A single tryptophan, set in a strand, marks a site made of helices, strands and loops on a DUF5678 domain-containing protein from Chloroflexota. The sequence shown may be just one domain of that protein.

Target: MPATLDENIAAYEKMKAYLEAEHFGKWALFYDEEFIDSYDEFEDAGYEAIKRFGLGPYHIRQVGVKRVIRLPFVVE

Starting binder, a nanobody (VHH): EVQLVESGGGLVQTGDSLRLSCAASGSDSPIEFMAWFRQAPGKQRELVARVYGDSPPKYADFAKVRFTISRDTAKQTVYLQMSSLRPEDTAVYYCAVIDGSYGYWGQGTQVTVSS

Predicted complex (target, then binder):
Amino acid sequence: MPATLDENIAAYEKMKAYLEAEHFGKWALFYDEEFIDSYDEFEDAGYEAIKRFGLGPYHIRQVGVKRVIRLPFVVE
Amino acid sequence: EVQLVESGGGLVQTGDSLRLSCAASGSDSPIEFMAWFRQAPGKQRELVARVYGDSPPKYADFAKVRFTISRDTAKQTVYLQMSSLRPEDTAVYYCAVIDGSYGYWGQGTQVTVSS
């Protein structure tokens, strides 16, 4: 079975420094605890996720972008 | 959990038109990413067309002229209007969506185009 969403989020966090240095501002795609690639737009990452991995779950996140927002999904 | 129901496939002749439908249910929010893929026997599954939010639709090269993707957001339904069908369009056509962190696939609907 593929990794859970939480496991993919953890994989992102382990690579955060590298991703921010090399892929800042791009949309990173994680599946099965692995960094797959980064993309200029969310929909490009989404297209690749569904094409390559079908059901998921995935973690797609914009690298290094920080916002003051209402509660994020992962905090809940 | 999202459920997808495809319909509209069948056996048609070269030059005919078909309209495929895919209805999505089980999501509490609008589904922004919806797509059609196809898989011919012995071939890899390939993109036909996709929609994302308010962005213009995107198409594979073979589909740009003859196929039109559209969406009814009130019904959470994506359509594929196929015109000028050719035998090489013969394939199982699959609907796919992304809802949150998950992708969902339909069971597929067979399109067969005879010469």

Every structure and outcome here is a computed view of the interface, and none comes from the bench. Residues are numbered sequentially along each chain, with no antibody numbering scheme. Each step makes its changes to the incumbent, the best design so far, and is judged against it. The first incumbent is the starting nanobody, which has no reliable pose on the target.

Problem. Step 1 changes the binder from Y to F at position 52 in CDR2 and from G to Q at position 103 in CDR3. Neither old residue has dependable contacts. Predict the consequence for target engagement.

Solution. Probably weaker engagement. Removing a hydroxyl and giving glycine a side chain leaves the pose unresolved, so there are no contacts to explain the decline. The incumbent stays.

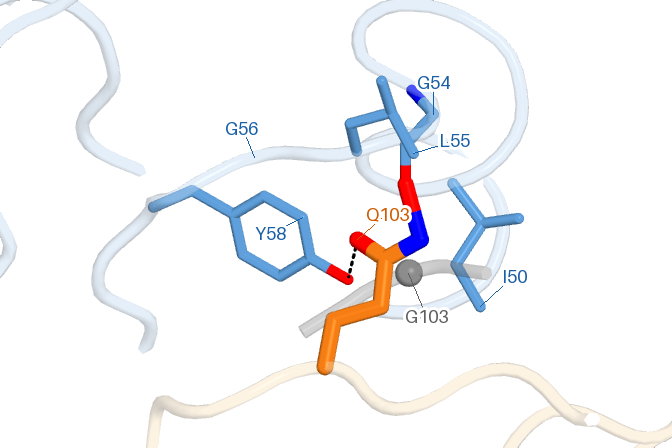
G to Q at binder position 103, with the old side chain gray, the new one orange, and target I50, G54, L55, G56 and Y58 blue. The close-ups each come from a single predicted structure, whose polar contacts are dashed; a bond that most other predictions lack is treated as absent in the text.

Problem. Step 2 makes F to Y at position 33 in CDR1 and G to E at position 103, again with no known contacts. Say whether this raises predicted binding.

Solution. It doesn't; it lowers it. The added hydroxyl and negative charge bring no trustworthy pose, and neither can be singled out. Both are dropped.

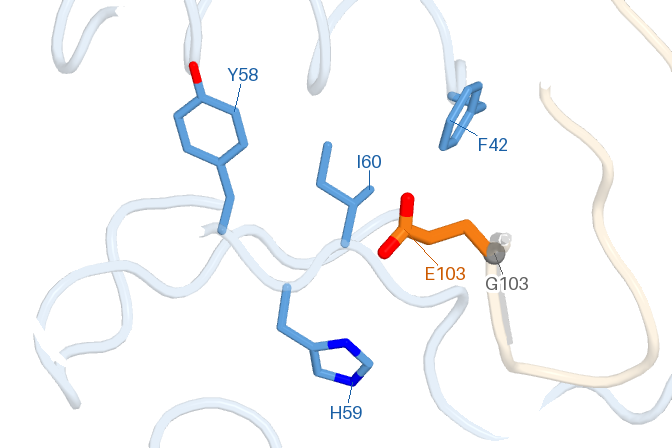
G to E at binder position 103 near target F42, Y58, H59 and I60, with the old binder overlaid on the new pose.

Problem. Step 3 makes V to T at position 97 and G to M at position 100, both in CDR3 of the still unplaced binder. Would this make the binder better?

Solution. Probably, yes. A pose emerges, with binder M100 against target W27, F42, I60 and L71 and its backbone hydrogen-bonded to that of target I60. Binder T97 only grazes target I50. A flexible, nonpolar methionine plausibly suits this hydrophobic patch, though the two changes share the credit. This design becomes the incumbent.

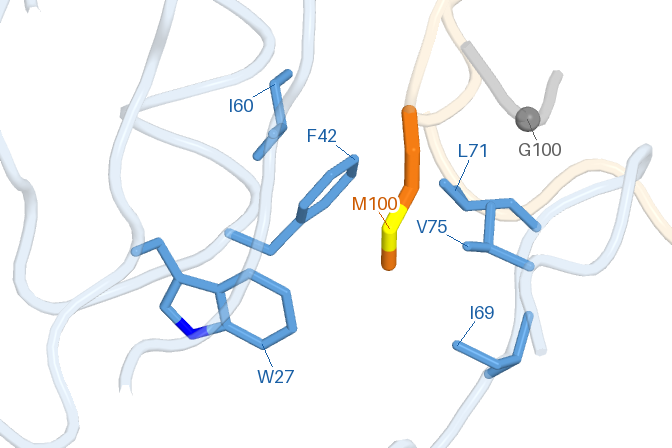
G to M at binder position 100 near target W27, F42, I60 and L71, with the old binder overlaid on the new pose.

Problem. Step 4 makes P to S at position 30 in CDR1 and I to L at position 98 in CDR3. The proline brushes target P72, and the isoleucine rests on target G46 and Y58. Predict the consequence for engagement.

Solution. Probably no change in engagement. Binder S30 makes no lasting contact, while L98 keeps the isoleucine's partners. Trading a marginal contact and swapping isomers apparently matters little, and the incumbent stays.

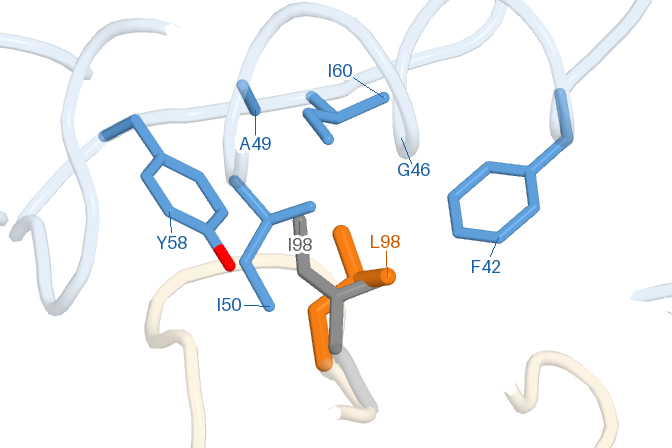
I to L at binder position 98, among target F42, G46, I50 and Y58.

Problem. Step 5 makes M to G at position 100. The methionine lies against target W27, F42, I60 and L71 and pairs its backbone with I60. Say whether this raises predicted binding.

Solution. It doesn't; it lowers it. Glycine keeps the backbone bond but loses the packing, and binder R50 loses its salt bridge to target E43. This lone change shows that the methionine side chain contributes, so it is kept. A pose survives without it, which suggests that binder T97 helps too.

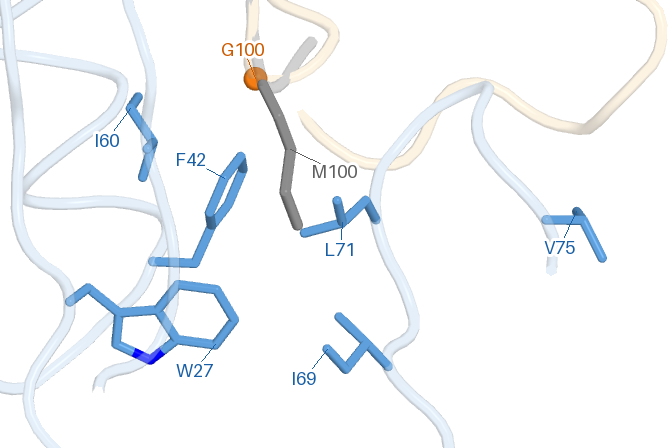
M to G at binder position 100, beside target W27, F42, I60 and L71.

Problem. Step 6 makes A to W at position 96 and S to K at position 101, both in CDR3. The alanine contacts target I50; the serine contacts target L5 and bonds backbone to backbone with target Y58. Would this make the binder better?

Solution. Probably not; it looks far worse. The model can no longer place the binder reliably. Two small residues become large, so crowding is a reasonable guess, but either could be responsible. The incumbent stays.

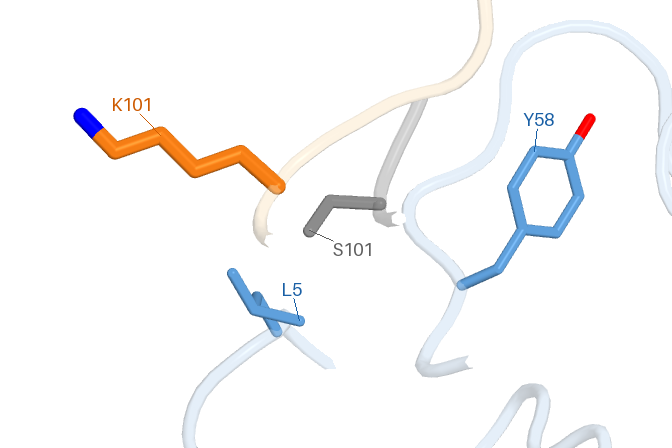
S to K at binder position 101, with target L5 and Y58.

Problem. Step 7 makes T to S at position 97 and G to R at position 103. The threonine grazes target I50, and the glycine's backbone hydrogen-bonds to target Y58 and to the backbone of target L55. Predict the consequence for engagement.

Solution. Probably much weaker engagement, with no dependable pose. Glycine may allow a close approach to this target loop that arginine cannot, although the lost methyl at binder position 97 could also matter. Neither change is kept.

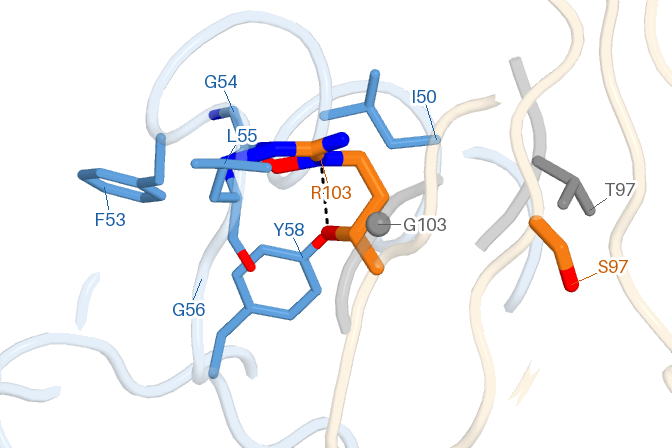
G to R at binder position 103 and T to S at position 97, near target I50, G54, L55 and Y58.

Problem. Step 8 makes P to A at position 30 and Y to N at position 102 in CDR3. The proline brushes target P72; the tyrosine lies on target P57, and its backbone bonds to target Y58. Say whether this raises predicted binding.

Solution. It doesn't; it lowers it. Binder A30 has no stable partner, and N102 retains the backbone bond but leaves target P57. The salt bridge from binder R50 to target E43 also goes. Aromatic rings stack well on proline, making the lost ring a likely but unproven cause. The incumbent stays.

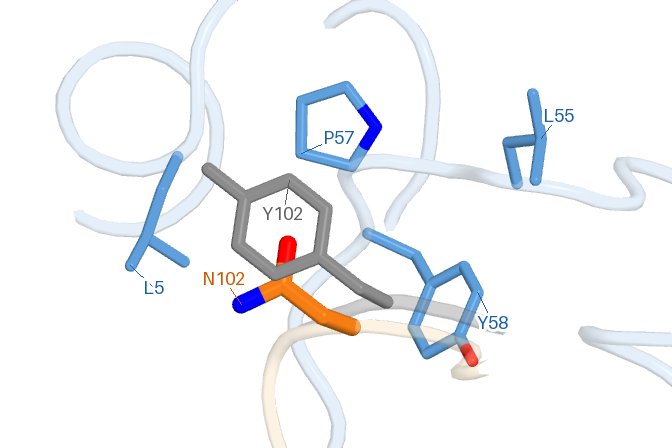
Y to N at binder position 102, near target L5, L55, P57 and Y58.

Problem. Step 9 makes S to H at position 29 in CDR1, where the serine just reaches target V74. Would this make the binder better?

Solution. Probably not; it looks worse. The histidine skims target L71 instead, and binder R50 again loses its salt bridge to target E43. Such light local contacts do not explain the result. The serine stays.

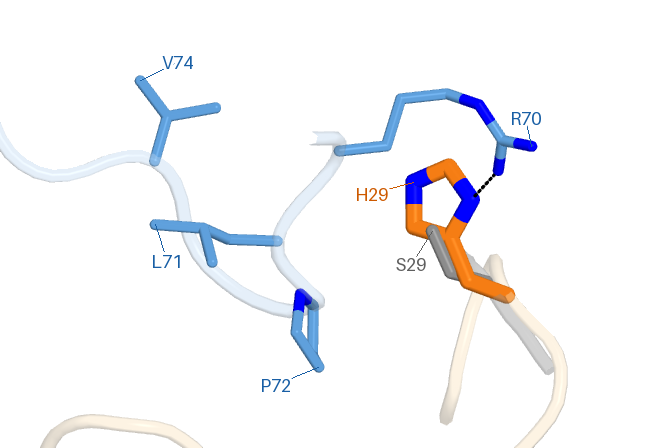
S to H at binder position 29, beside target R70, L71, P72 and V74.

Problem. Step 10 makes S to Q at position 29 and S to R at position 55 in CDR2. These serines lightly touch target V74 and E43, respectively. Predict the consequence for engagement.

Solution. Probably stronger engagement. Binder Q29 grazes target L71 and F73, while R55 forms salt bridges with target E41 and E43. A long, positive side chain reaching an acidic patch is the likelier explanation, though it is not tested alone. Both changes enter the incumbent.

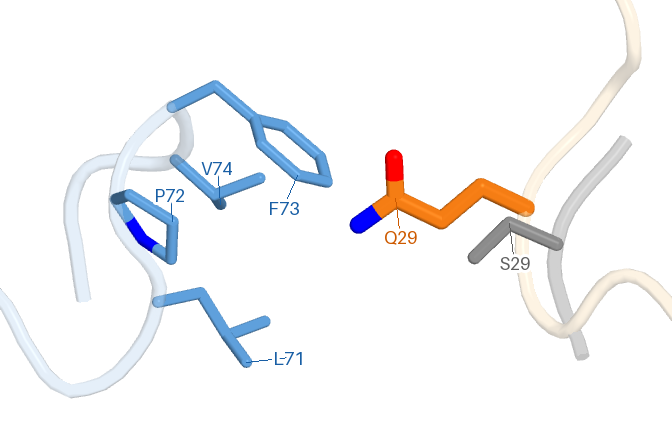
S to Q at binder position 29, beside target L71, P72, F73 and V74.

Problem. Step 11 makes T to V at position 97 and S to N at position 101. The threonine grazes target I50; the serine meets target L5 and pairs its backbone with target Y58. Say whether this raises predicted binding.

Solution. It doesn't; it lowers it sharply, and the pose becomes uncertain. Valine lacks threonine's hydroxyl, and asparagine needs more room than serine. Either might unsettle CDR3, so the cause remains open. The incumbent stays.

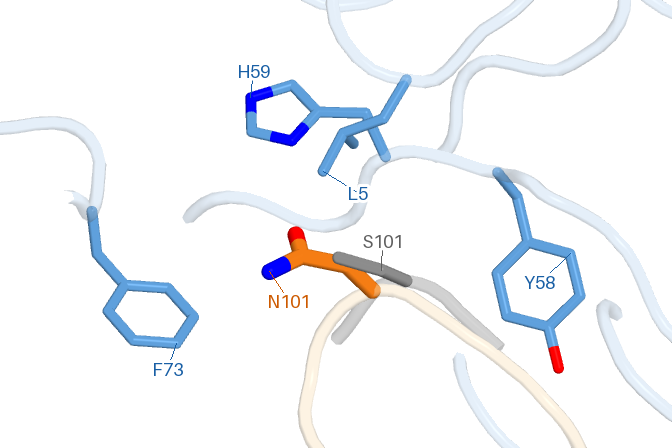
S to N at binder position 101, with target L5, Y58, H59 and F73.

Problem. Step 12 makes T to F at position 97 and Y to V at position 102. The threonine just meets target I50, while the tyrosine covers target P57 and bonds through its backbone to target Y58. Would this make the binder better?

Solution. Probably not; it looks far worse. No credible pose remains. Added bulk at binder position 97, the missing ring at 102, or both may be responsible. Both changes are discarded.

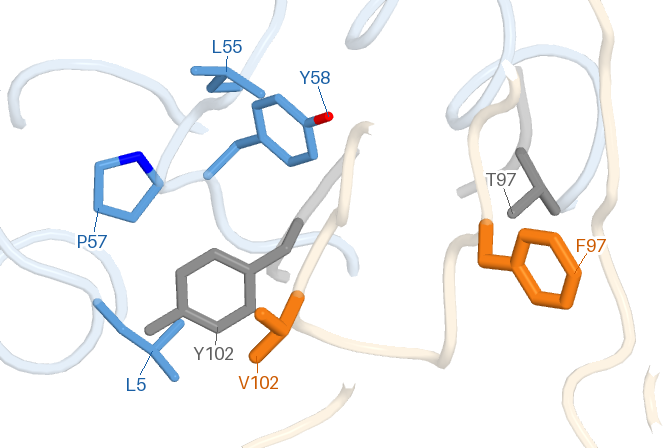
Y to V at binder position 102 and T to F at position 97, with target L5, L55, P57 and Y58.

Problem. Step 13 makes R to S at position 50 in CDR2. The arginine forms salt bridges with target E43 and D44 and leans on target Y47. Predict the consequence for engagement.

Solution. Probably much weaker engagement. This one change costs the binder its reliable pose. Serine has neither the charge nor the reach of arginine, which appears to anchor the binder to the acidic end of the target helix. The arginine stays.

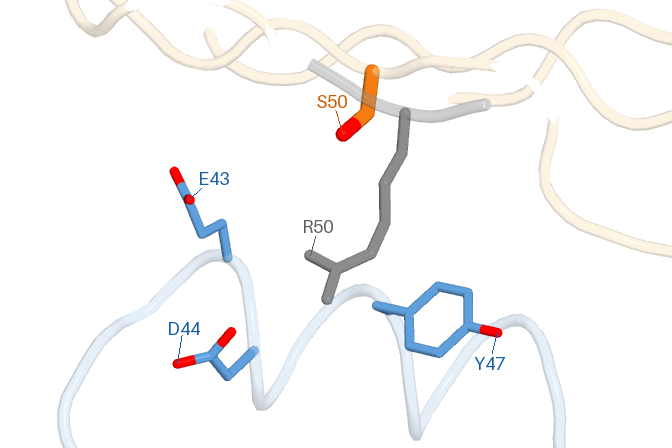
R to S at binder position 50, facing target E43, D44 and Y47.

Problem. Step 14 makes R to Y at position 55 and Y to N at position 104 in CDR3. The arginine pairs with target E41 and E43, and the tyrosine brushes target I50. Say whether this raises predicted binding.

Solution. It doesn't; it lowers it greatly, leaving no convincing pose. Losing positive charge beside the glutamates is a plausible cause, but binder Y104 might also support its own loop. The incumbent stays.

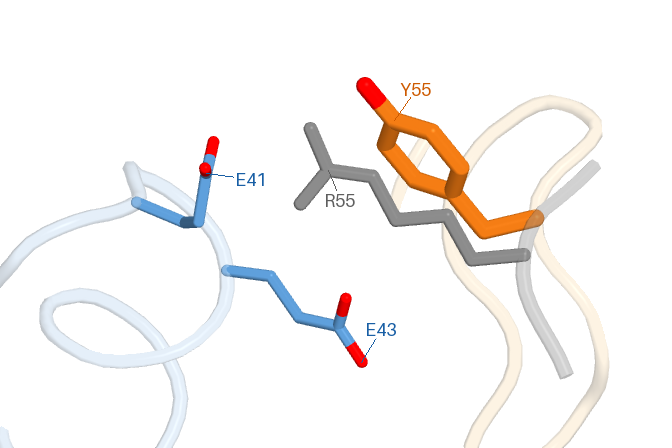
R to Y at binder position 55, facing target E41 and E43.

Problem. Step 15 makes I to T at position 98. In the incumbent, this isoleucine sits against target F42, G46 and Y58. Would this make the binder better?

Solution. Probably, yes, and by a wide margin. Binder T98 contacts target G46 and I50 and hydrogen-bonds to target Y58, while binder F33 gains packing against target I50. Threonine keeps a branched shape but is smaller and carries a hydroxyl, which seems to allow a closer fit and a polar bond that neither isoleucine nor leucine can offer. This design becomes the incumbent.

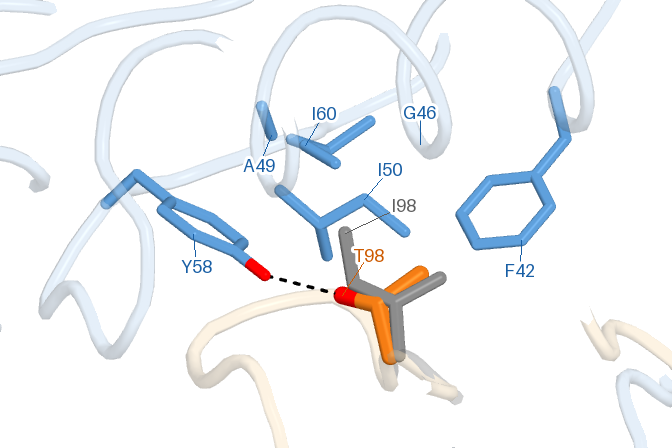
I to T at binder position 98, among target F42, G46, I50 and Y58.

Problem. Step 16 makes Y to N at position 52, where the tyrosine rests against target F42 and E43. Predict the consequence for engagement.

Solution. Probably weaker engagement. The asparagine touches and hydrogen-bonds to target E43 but leaves F42. Binder F33, A96 and T98 pick up packing on target F42, I50 and Y58, respectively, yet binder R50 and K58 lose their salt bridges to E43. The gains apparently fail to replace the ring and those charge pairs. The tyrosine stays.

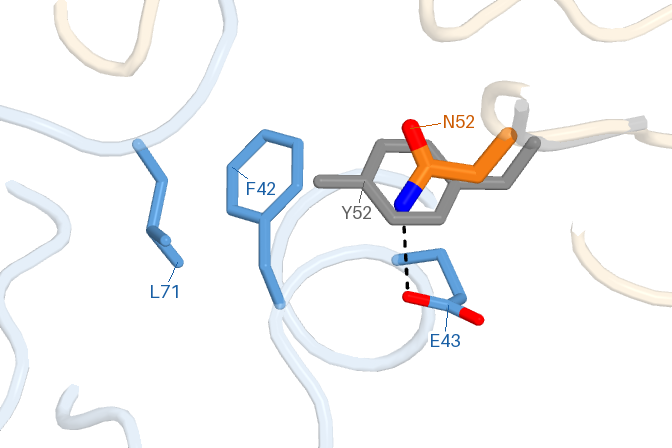
Y to N at binder position 52, near target F42, E43 and L71.

Problem. Step 17 makes I to V at position 31 in CDR1 and Y to L at position 52. The isoleucine contacts target F73, and the tyrosine contacts target F42 and E43. Say whether this raises predicted binding.

Solution. It doesn't; it lowers it substantially. Binder V31 still meets target F73, but L52 keeps only E43, even as binder M100 gains contact with target F42. Nonpolar character may be no substitute for the ring, though the shorter valine could contribute. The incumbent stays.

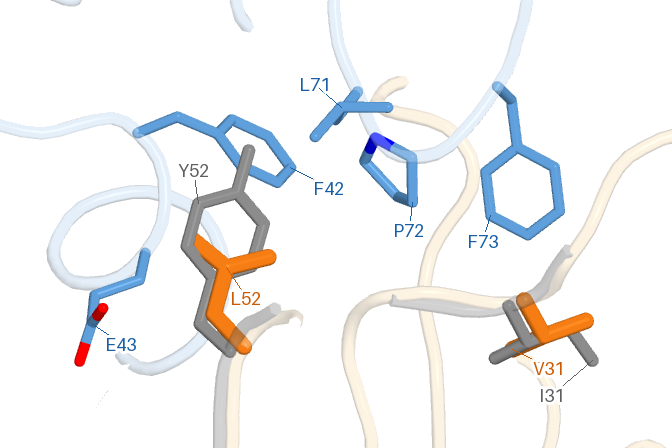
Y to L at binder position 52 and I to V at position 31, near target F42, E43 and F73.

Problem. Step 18 makes Y to R at position 52, replacing the ring that lies against target F42 and E43. Would this make the binder better?

Solution. Probably not; it looks far worse. Binder R52 lies against target E43 and forms a salt bridge with it, but binder R50 loses its own bridge there, and binder F33 loses target G46 and I50. The new arginine may compete for a glutamate that is already well served. Like asparagine and leucine, it also misses target F42. The incumbent stays.

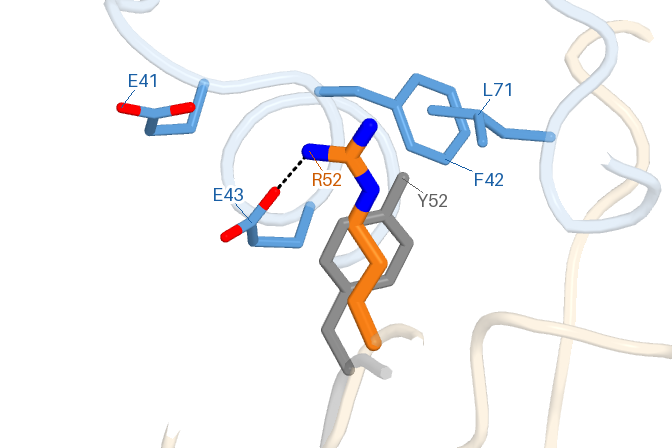
Y to R at binder position 52, near target E41, F42, E43 and L71.

The best design overall comes from step 15. It carries S to Q at position 29, S to R at 55, V to T at 97, I to T at 98 and G to M at 100. It is predicted to be far better than the start, with a confidently modelled interface.

Final binder: EVQLVESGGGLVQTGDSLRLSCAASGSDQPIEFMAWFRQAPGKQRELVARVYGDRPPKYADFAKVRFTISRDTAKQTVYLQMSSLRPEDTAVYYCATTDMSYGYWGQGTQVTVSS

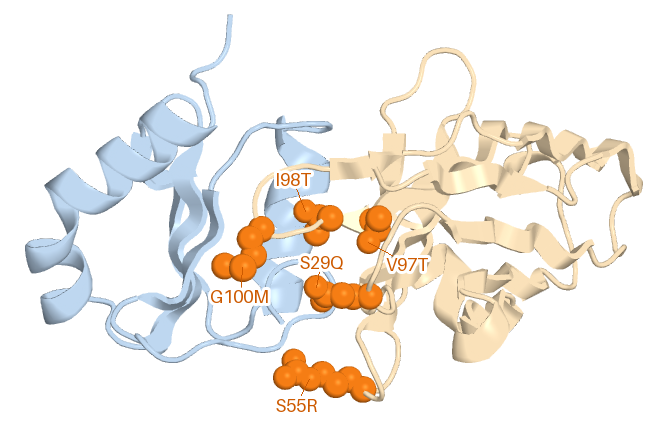
The whole final complex, with the target pale blue, the binder pale orange, and side chains that differ from the start as orange spheres.

The predictions favor long, positive side chains facing the target's acidic patch. Binder R50 and K58 pair with target E43 and D44, and binder R55 with target E41 and E43. Among these charges, position 52 prefers tyrosine, which also reaches target F42. Farther along the target helix, binder F33, F37, L47 and W105 supply nonpolar cover across target Y47, I50 and K51, while binder I31 meets target F73 in a loop.

In CDR3, the predictions favor a small, hydrogen-bonding threonine at 98 for target Y58 and a long, nonpolar methionine at 100 for target W27 and I60. The binder's backbone from 100 to 103 bonds to target I60, Y58 and L55. Evidence from paired changes, which is less certain, supports keeping threonine at 97, small residues at 96 and 101, a ring at 102 and glycine at 103. The changes to avoid, by these predictions, are stripping the charge from R50, removing the side chain of M100, placing histidine at 29, and giving up the ring at 52, even for a new hydrogen bond or salt bridge.